# Changing a nanobody against a helix-turn-helix protein

The target is a helix-turn-helix domain-containing protein from Acetobacteraceae.

Target sequence: MTASTPPRRGAPARPPAKLLTIRQTAEILSVCDKTVRRLIAAEVLRALRVGRSLRVSEADLQVYLARCREGDTHVR

Starting nanobody, numbered sequentially along the chain: QVQLVETGGGLVQAGGSLRLSCATSGFTFSLRSMGWYRQAPGKERELVASINVFGKANYADSVKGRFTISRDNAKNTISLEMNSLKPDDTAVYYCNINYYPGGDNDNWGQGTQVTVSS

A model of the two together, with the target as the first chain:
């Protein structure tokens, strides 16, 4: 069981992700904040909660954009 | 720290073609709108082409139909294919992040000189 222990906050398996606000994410995608929230609610764009705020990691935004460029997002 | 290295400039006769390349580092390239800028002697630097995070390009009217911007997110590069070059295209060409809010960039590379003779 020890090999499957979740990583602790102080020992990430990868470099710490830069977290973006909803506004910063919207600016990168050239959409409004409401659109970003809709993408998160639809689980198309992954987000996490930091206190009372939603944040989008740069890594997760890169995954979303890669899917857009591959044509997975024609349904929008 | 942001680094931008432009290559591919040179001397070319009017009507000729060049391909510029820009190698970048120090930022998350795939999350930035990028641009090619140019500055002729005695003039301000101007944006000639940009490409957003989805790969959509926009062009200044003076180069539309003649220049093509592209990006390679795997190599962290952007390119500018320049065709039907005119003497008015003579300038130093720079790449950079295309900052929408109007902030000044302090991370300019040395640029690459393009000289178009008639």
């Amino acid at each position: 069981m020890t090999a499957s222990t979740p990583p602790r906050r102080g020992a990430p398996a990868r470099p710490p992700a830069k977290l973006l606000t909803i506004r910063q994410t919207a600016e990168i995608l050239s959409v409004c904040d409401k659109t970003v929230r809709r993408l998160i609610a639809a689980e198309v764009l992954r987000a996490l909660r930091v206190g009372r705020s939603l944040r989008v990691s740069e890594a997760d935004l890169q995954v979303y954009l890669a899917r857009c460029r591959e044509g997975d997002t024609h349904v929008r | 720290q942001v680094q931008l290295v432009e290559t591919g400039g040179g001397l070319v006769q009017a009507g000729g073609s060049l391909r510029l390349s820009c190698a970048t580092s120090g930022f998350t390239f795939s999350l930035r709108s990028m641009g090619w800028y140019r500055q002729a002697p005695g003039k301000e630097r101007e944006l000639v082409a940009s490409i957003n995070v989805f790969g959509k390009a926009n062009y200044a009217d003076s180069v539309k139909g003649r220049f093509t911007i592209s990006r390679d997110n795997a190599k962290n590069t952007i390119s500018l294919e320049m065709n039907s070059l005119k003497p008015d295209d003579t300038a130093v060409y720079y790449c950079n992040i295309n900052y929408y809010p109007g902030g000044d960039n302090d991370n300019w590379g040395q640029g690459t000189q393009v000289t178009v003779s008639s």

All structures and binding effects here are computed, not measured, and may be mistaken.

## Variant 1: leucine 31 to isoleucine, phenylalanine 54 to glycine

These changes, in the binder's CDR1 and CDR2 loops, are predicted to destabilize the complex relative to the starting design. Glycine removes a large hydrophobic side chain, but neither design settles reliably on the target, so contacts cannot explain the result.

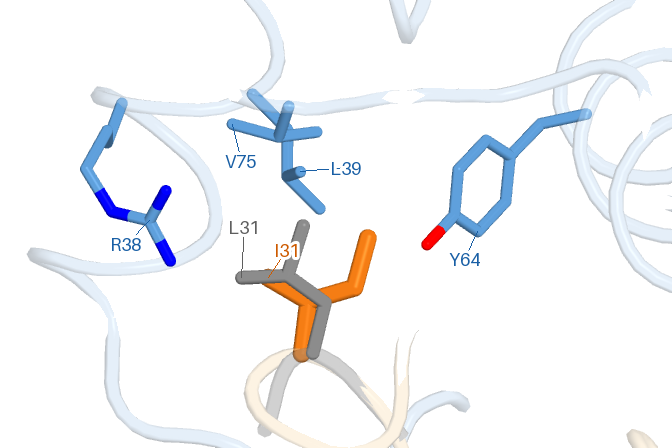
Leucine 31 to isoleucine, with the old binder overlaid on the new pose: old side chain gray, new orange, and target Arg38, Leu39, Tyr64 and Val75 blue. Here and below, any dashes link polar atoms that lie close in one sampled model; the text follows the consensus of the predictions, so the two can differ.

## Variant 2: valine 53 to tryptophan, phenylalanine 54 to aspartate

Putting bulk and negative charge side by side in CDR2 is also predicted to destabilize the complex. The binder's placement remains too uncertain to interpret, and the starting design stays the running best.

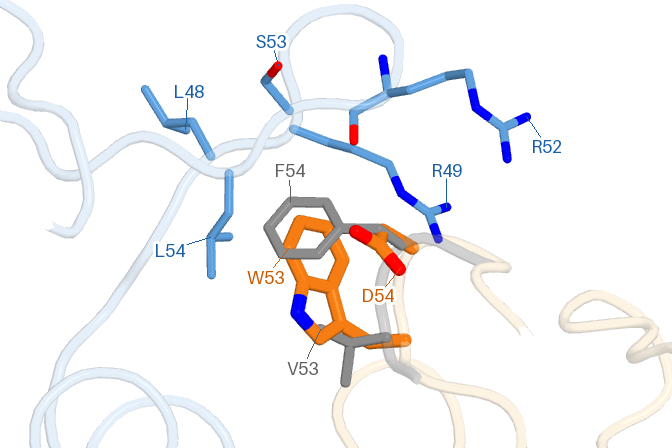
Valine 53 to tryptophan and phenylalanine 54 to aspartate near target Arg49, Arg52 and Leu54, with the old binder overlaid on the new pose.

## Variant 3: leucine 31 to isoleucine, tyrosine 100 to leucine

This pair is predicted to stabilize the complex and becomes the running best. The binder now has a well-defined position, with its Ile31 against Glu58, Leu61, Gln62 and Leu65 of a target helix. Isoleucine plausibly suits this patch of leucines and the carbon stems of polar side chains. Leu100, in CDR3, makes no lasting contact, yet it may share the credit, since Ile31 did not suffice in variant 1.

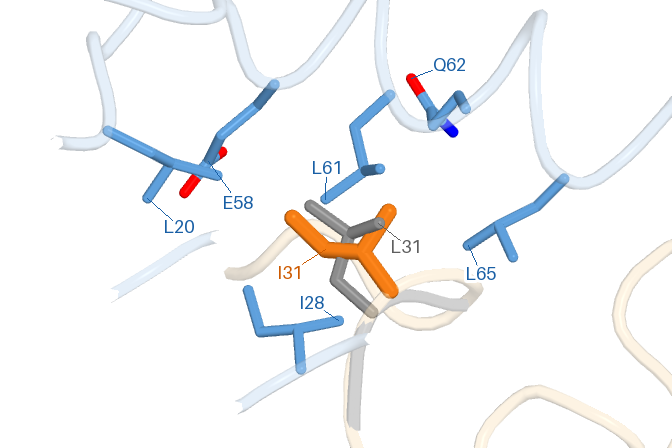
Leucine 31 to isoleucine beside target Glu58, Leu61, Gln62 and Leu65.

## Variant 4: valine 53 to serine, phenylalanine 54 to tyrosine

A more polar CDR2 is predicted to destabilize the complex greatly. In the running best, Val53 rests on target Leu65 and hydrogen-bonds through its backbone to Arg69, while Phe54 meets target Leu29, Leu65 and Val75. The variant has no dependable placement, perhaps because hydroxyl groups are costly to bury against this hydrophobic surface.

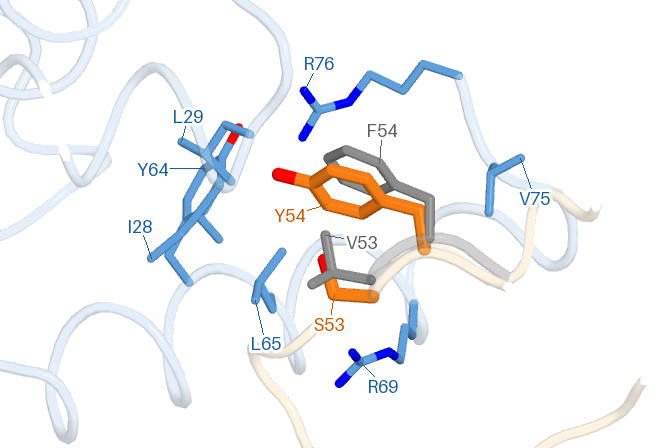
Valine 53 to serine and phenylalanine 54 to tyrosine, overlaid on the earlier pose, near target Leu29, Leu65, Arg69 and Val75.

## Variant 5: isoleucine 31 to leucine, glycine 103 to serine

Together, these changes are predicted to destabilize the complex, and the binder's position becomes uncertain. Its Gly103 had no consistent target contact, whereas Ile31 lay against the helix, making the return to leucine the likelier cause.

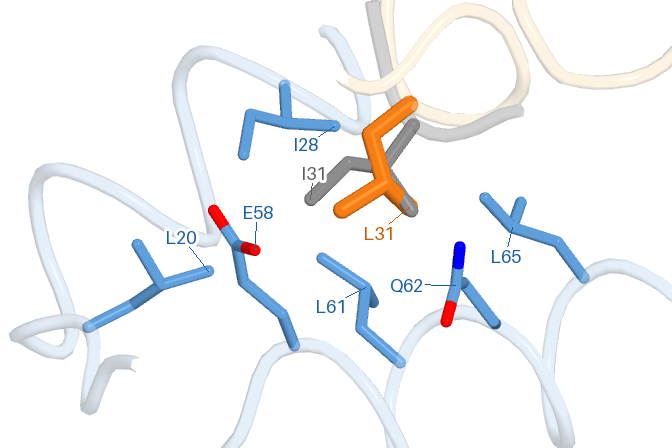
Isoleucine 31 to leucine beside target Glu58, Leu61, Gln62 and Leu65.

## Variant 6: proline 101 to serine, aspartate 104 to proline

Both CDR3 changes are carried forward, as they are predicted to stabilize the complex. Where Pro101 had no regular partner, Ser101 hydrogen-bonds to Glu27 on another target helix, and a hydroxyl suits that carboxylate well. Pro104, like the aspartate it replaces, has no lasting contact but may stiffen the loop. The gain comes despite binder Phe54 losing touch with target Val75.

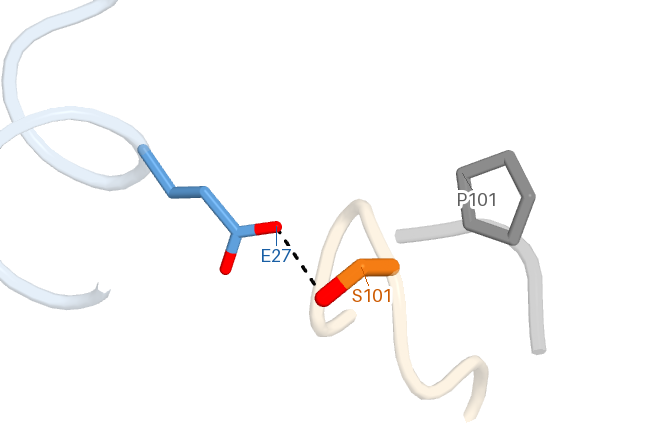
Proline 101 to serine beside target Glu27.

## Variant 7: isoleucine 31 to leucine, glycine 103 to glutamate

Against the new running best, this variant is predicted to destabilize the complex. Leu31 keeps target Glu58, Leu61 and Gln62 but misses Leu65, and Glu103 finds no steady partner. The binder also loses Arg32's salt bridge to target Glu58 and Ser101's hydrogen bond to Glu27. Leucine branches farther from the backbone than isoleucine and may fit this patch less well.

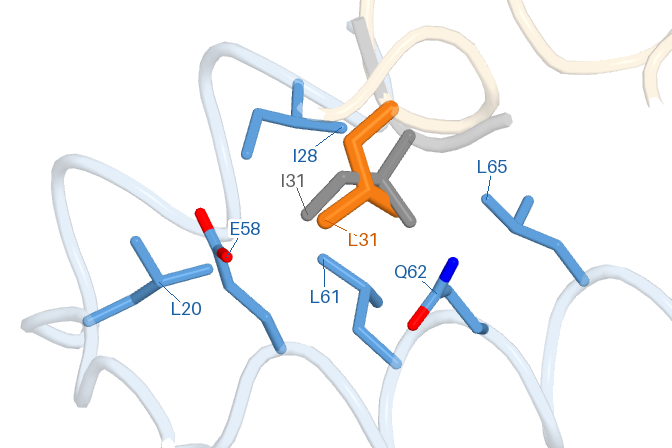
Isoleucine 31 to leucine, with target Glu58, Leu61, Gln62 and Leu65.

## Variant 8: isoleucine 31 to leucine, serine 101 to proline

A large destabilization is predicted when these two starting residues return. No reliable arrangement emerges, possibly because the binder gives up holds on both target helices at once: Ile31's packing around Leu65 and Ser101's bond to Glu27.

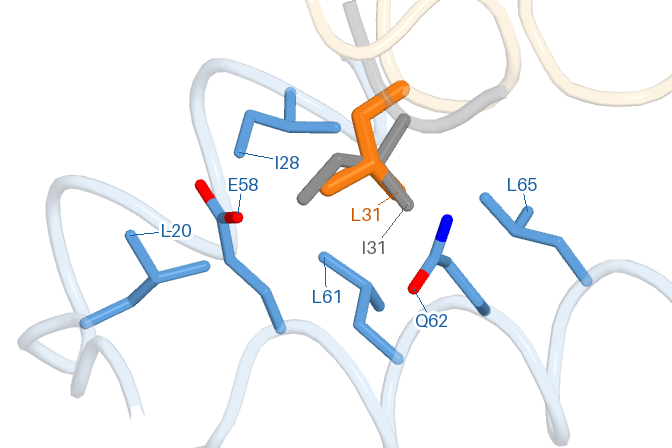
Isoleucine 31 to leucine near target Leu20, Ile28, Leu61 and Leu65.

## Variant 9: tyrosine 99 to lysine, glycine 103 to glutamate

The two charged residues are predicted to stabilize the complex greatly, and both join the running best. Position 99 has no persistent target contact before or after, and Glu103 only grazes target Lys18 and Gln24.

The clearer differences lie between them in CDR3. Leu100 leaves target Glu27 to lie against Gln24 and Ile28, and the backbone of Ser101 gains a hydrogen bond to Gln24. The changes may therefore act by reseating the loop, outweighing the loss of binder Arg32's salt bridge to target Glu58. Neither can be credited alone.

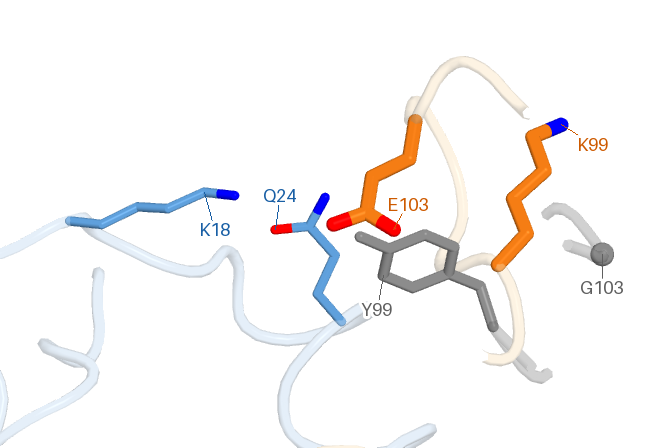
Tyrosine 99 to lysine and glycine 103 to glutamate, with target Lys18 and Gln24 and the old binder overlaid on the new pose.

## Variant 10: serine 30 to isoleucine, leucine 100 to tryptophan

Enlarging these side chains is predicted to destabilize the complex severely. Binder Ser30, in CDR1, hydrogen-bonds to target Gln62 and, through its backbone, to Arg69; isoleucine merely leans on Gln62. Trp100 adds contact with target Leu20, but Ser101 loses its backbone bond to Gln24. The extra packing apparently cannot repay the lost hydrogen bonds.

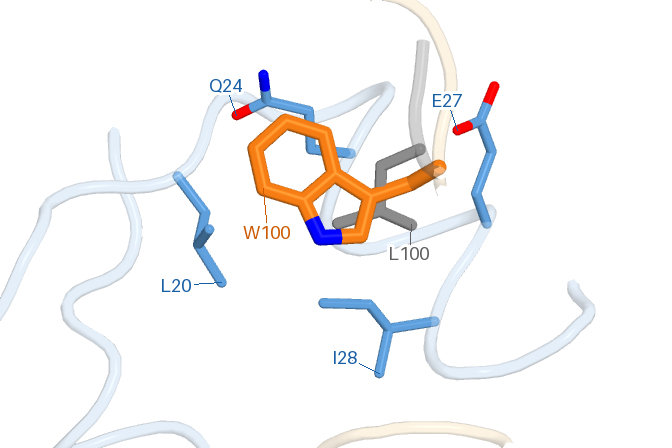
Leucine 100 to tryptophan among target Leu20, Gln24, Glu27 and Ile28.

## Variant 11: valine 53 to alanine, serine 101 to leucine

Here the prediction is a less stable complex. Val53 by now touches target Ile28 as well as Leu65, and the shorter alanine loses Ile28. Leu101 keeps the backbone bonds to target Gln24 and Glu27 but trades serine's side-chain bond to Glu27 for packing against Arg23. Either loss could outweigh the new contacts, which include binder Leu100 touching Glu27.

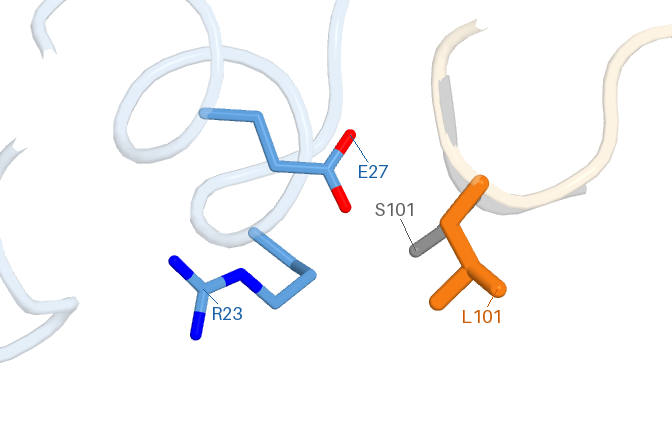
Serine 101 to leucine beside target Arg23 and Glu27.

## Variant 12: lysine 99 to tryptophan, serine 101 to proline

This combination is predicted to destabilize the complex. Trp99, like lysine, has no settled target contact. Pro101 rests against target Arg23 and Glu27 and keeps the backbone bond to Gln24, while binder Leu100 gains contact with Glu27. Proline has neither a hydroxyl nor a backbone NH, however, and the loss of its hydrogen bonding to Glu27 may explain the result.

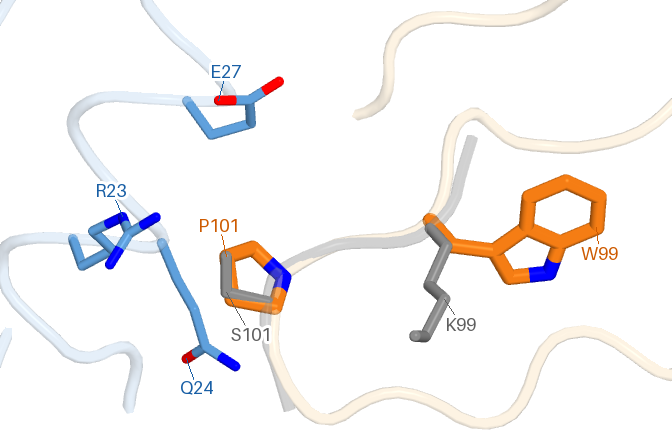
Lysine 99 to tryptophan and serine 101 to proline, with target Arg23, Gln24 and Glu27.

## Variant 13: asparagine 52 to glutamate, serine 101 to arginine

These added charges are predicted to destabilize the complex strongly. Glu52 in CDR2, like asparagine, only brushes the target's Ser30. Arg101 retains the backbone bonds and forms a salt bridge with target Glu27, but it also approaches the positive Arg23. That repulsion may contribute, as may binder Thr28's lost packing against target Gln62.

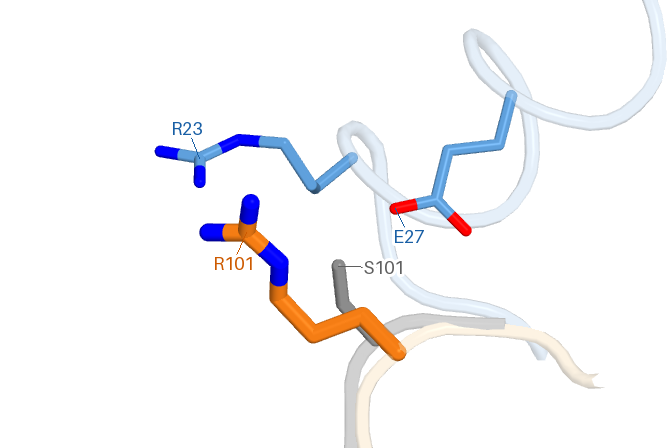
Serine 101 to arginine beside target Arg23 and Glu27.

## Variant 14: isoleucine 31 to leucine, phenylalanine 54 to methionine

These hydrophobic exchanges are predicted to destabilize the complex. Leu31 again misses target Leu65, and Met54 lies against Cys68 and Arg69 instead of Leu29 and Leu65. Binder Thr28 also loses its packing against target Gln62. Both changes withdraw contact from Leu65, which suggests that covering it matters.

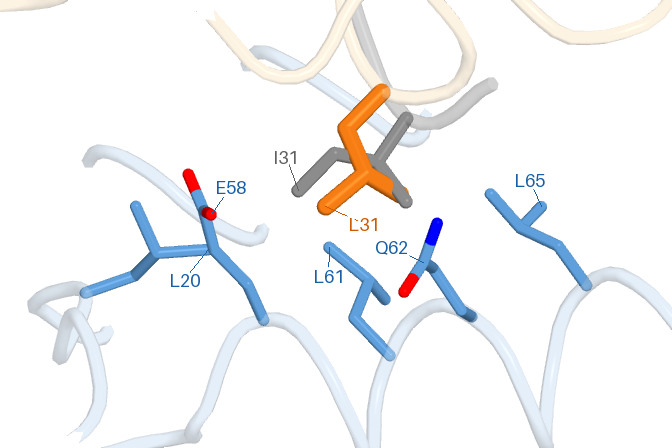
Isoleucine 31 to leucine near target Glu58, Leu61, Gln62 and Leu65.

## Variant 15: isoleucine 31 to valine, asparagine 52 to glycine

Trimming both side chains is predicted to destabilize the complex. The contacts explain little: Val31 reaches the same target residues as isoleucine, and Gly52 gives up only a glancing touch on target Ser30. Valine may fill the space less completely, or glycine may loosen CDR2.

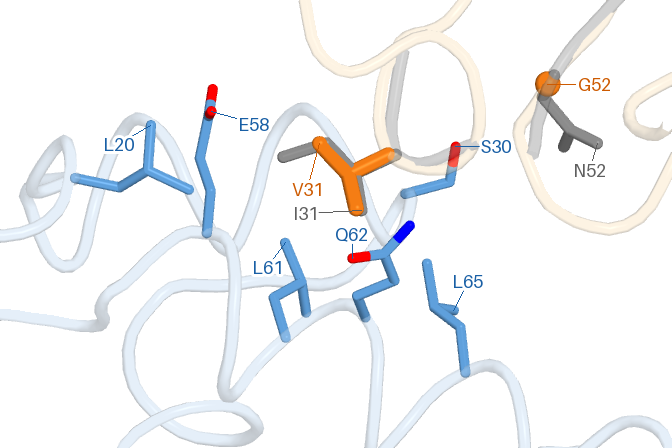
Isoleucine 31 to valine and asparagine 52 to glycine, with target Ser30, Leu61 and Leu65.

## Variant 16: serine 30 to tyrosine, leucine 100 to phenylalanine

With these aromatic rings, the complex is predicted to be far less stable. Tyr30 spreads over target Gln62, Leu65, Ala66 and Arg69, hydrogen-bonding to Arg69 and the backbone of Ala66. Phe100 adds contact with target Leu20 and Glu27. Yet the binder loses Ser30's original bonds, Thr28's packing against Gln62 and Ser101's backbone bond to Gln24. As in variant 10, bulk seems to displace better-fitting interactions.

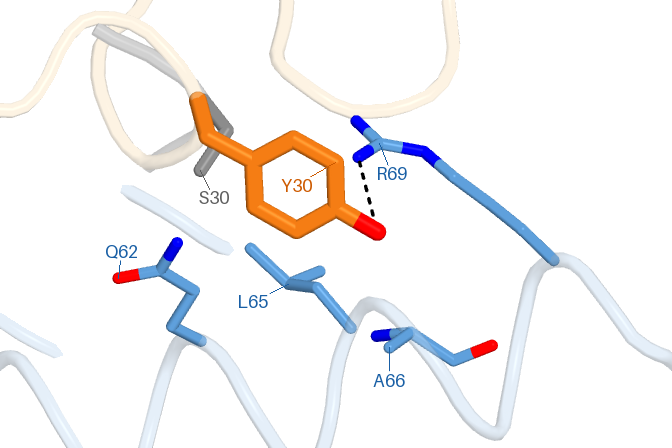
Serine 30 to tyrosine beside target Gln62, Leu65, Ala66 and Arg69.

## Variant 17: valine 53 to leucine, leucine 100 to phenylalanine

This pair is predicted to destabilize the complex greatly, leaving the binder without a clear placement. Its Val53 and Leu100 both touch target Ile28 in the running best, so enlarging them together may crowd that spot.

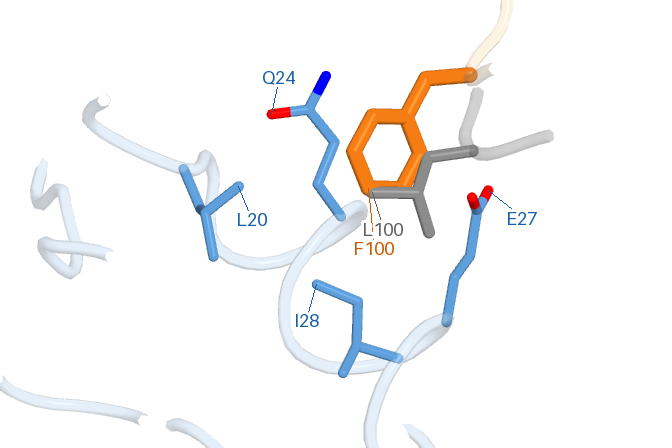
Leucine 100 to phenylalanine among target Leu20, Gln24, Glu27 and Ile28.

## What the target wants from a binder

The best design overall is variant 9, predicted to form a far more stable complex than the starting nanobody. It differs by carrying Ile31, Lys99, Leu100, Ser101, Glu103 and Pro104.

Final sequence: QVQLVETGGGLVQAGGSLRLSCATSGFTFSIRSMGWYRQAPGKERELVASINVFGKANYADSVKGRFTISRDNAKNTISLEMNSLKPDDTAVYYCNINKLSGEPNDNWGQGTQVTVSS

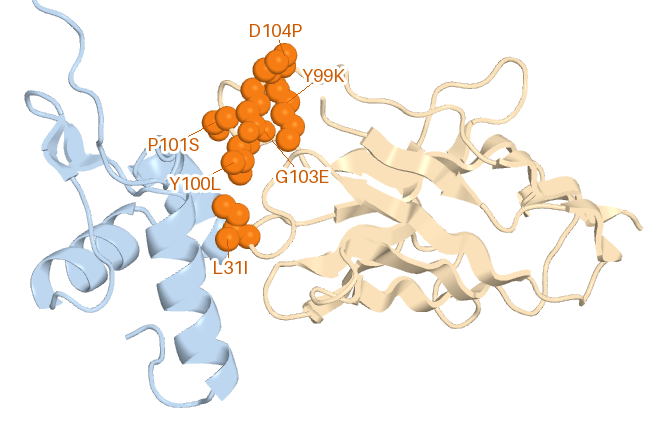
The final complex, target pale blue and binder pale orange, with changed side chains as orange spheres.

The predictions favor a binder that spans two target helices with closely fitted hydrophobic side chains. Ile31, Val53 and Phe54 converge on target Leu65, Val53 and Leu100 share Ile28, and Phe54 also reaches Leu29. Small polar residues suit the edges: binder Thr28 hydrogen-bonds to target Glu58, Ser30 to Gln62 and Arg69, and Ser101 to Gln24 and Glu27, partly through the backbone. Lys99 and Glu103 are favored as a pair, probably for how they position CDR3.

Because the changes came in pairs, lessons about single positions remain inferences. The predictions argue against leucine at binder position 31, polar or resized side chains at 53 and 54, added bulk at 30 and 100, and replacing Ser101, especially with a positive charge near target Arg23. They favor keeping the hydrophobic center snug and its surrounding hydrogen bonds intact over simply touching more of the target.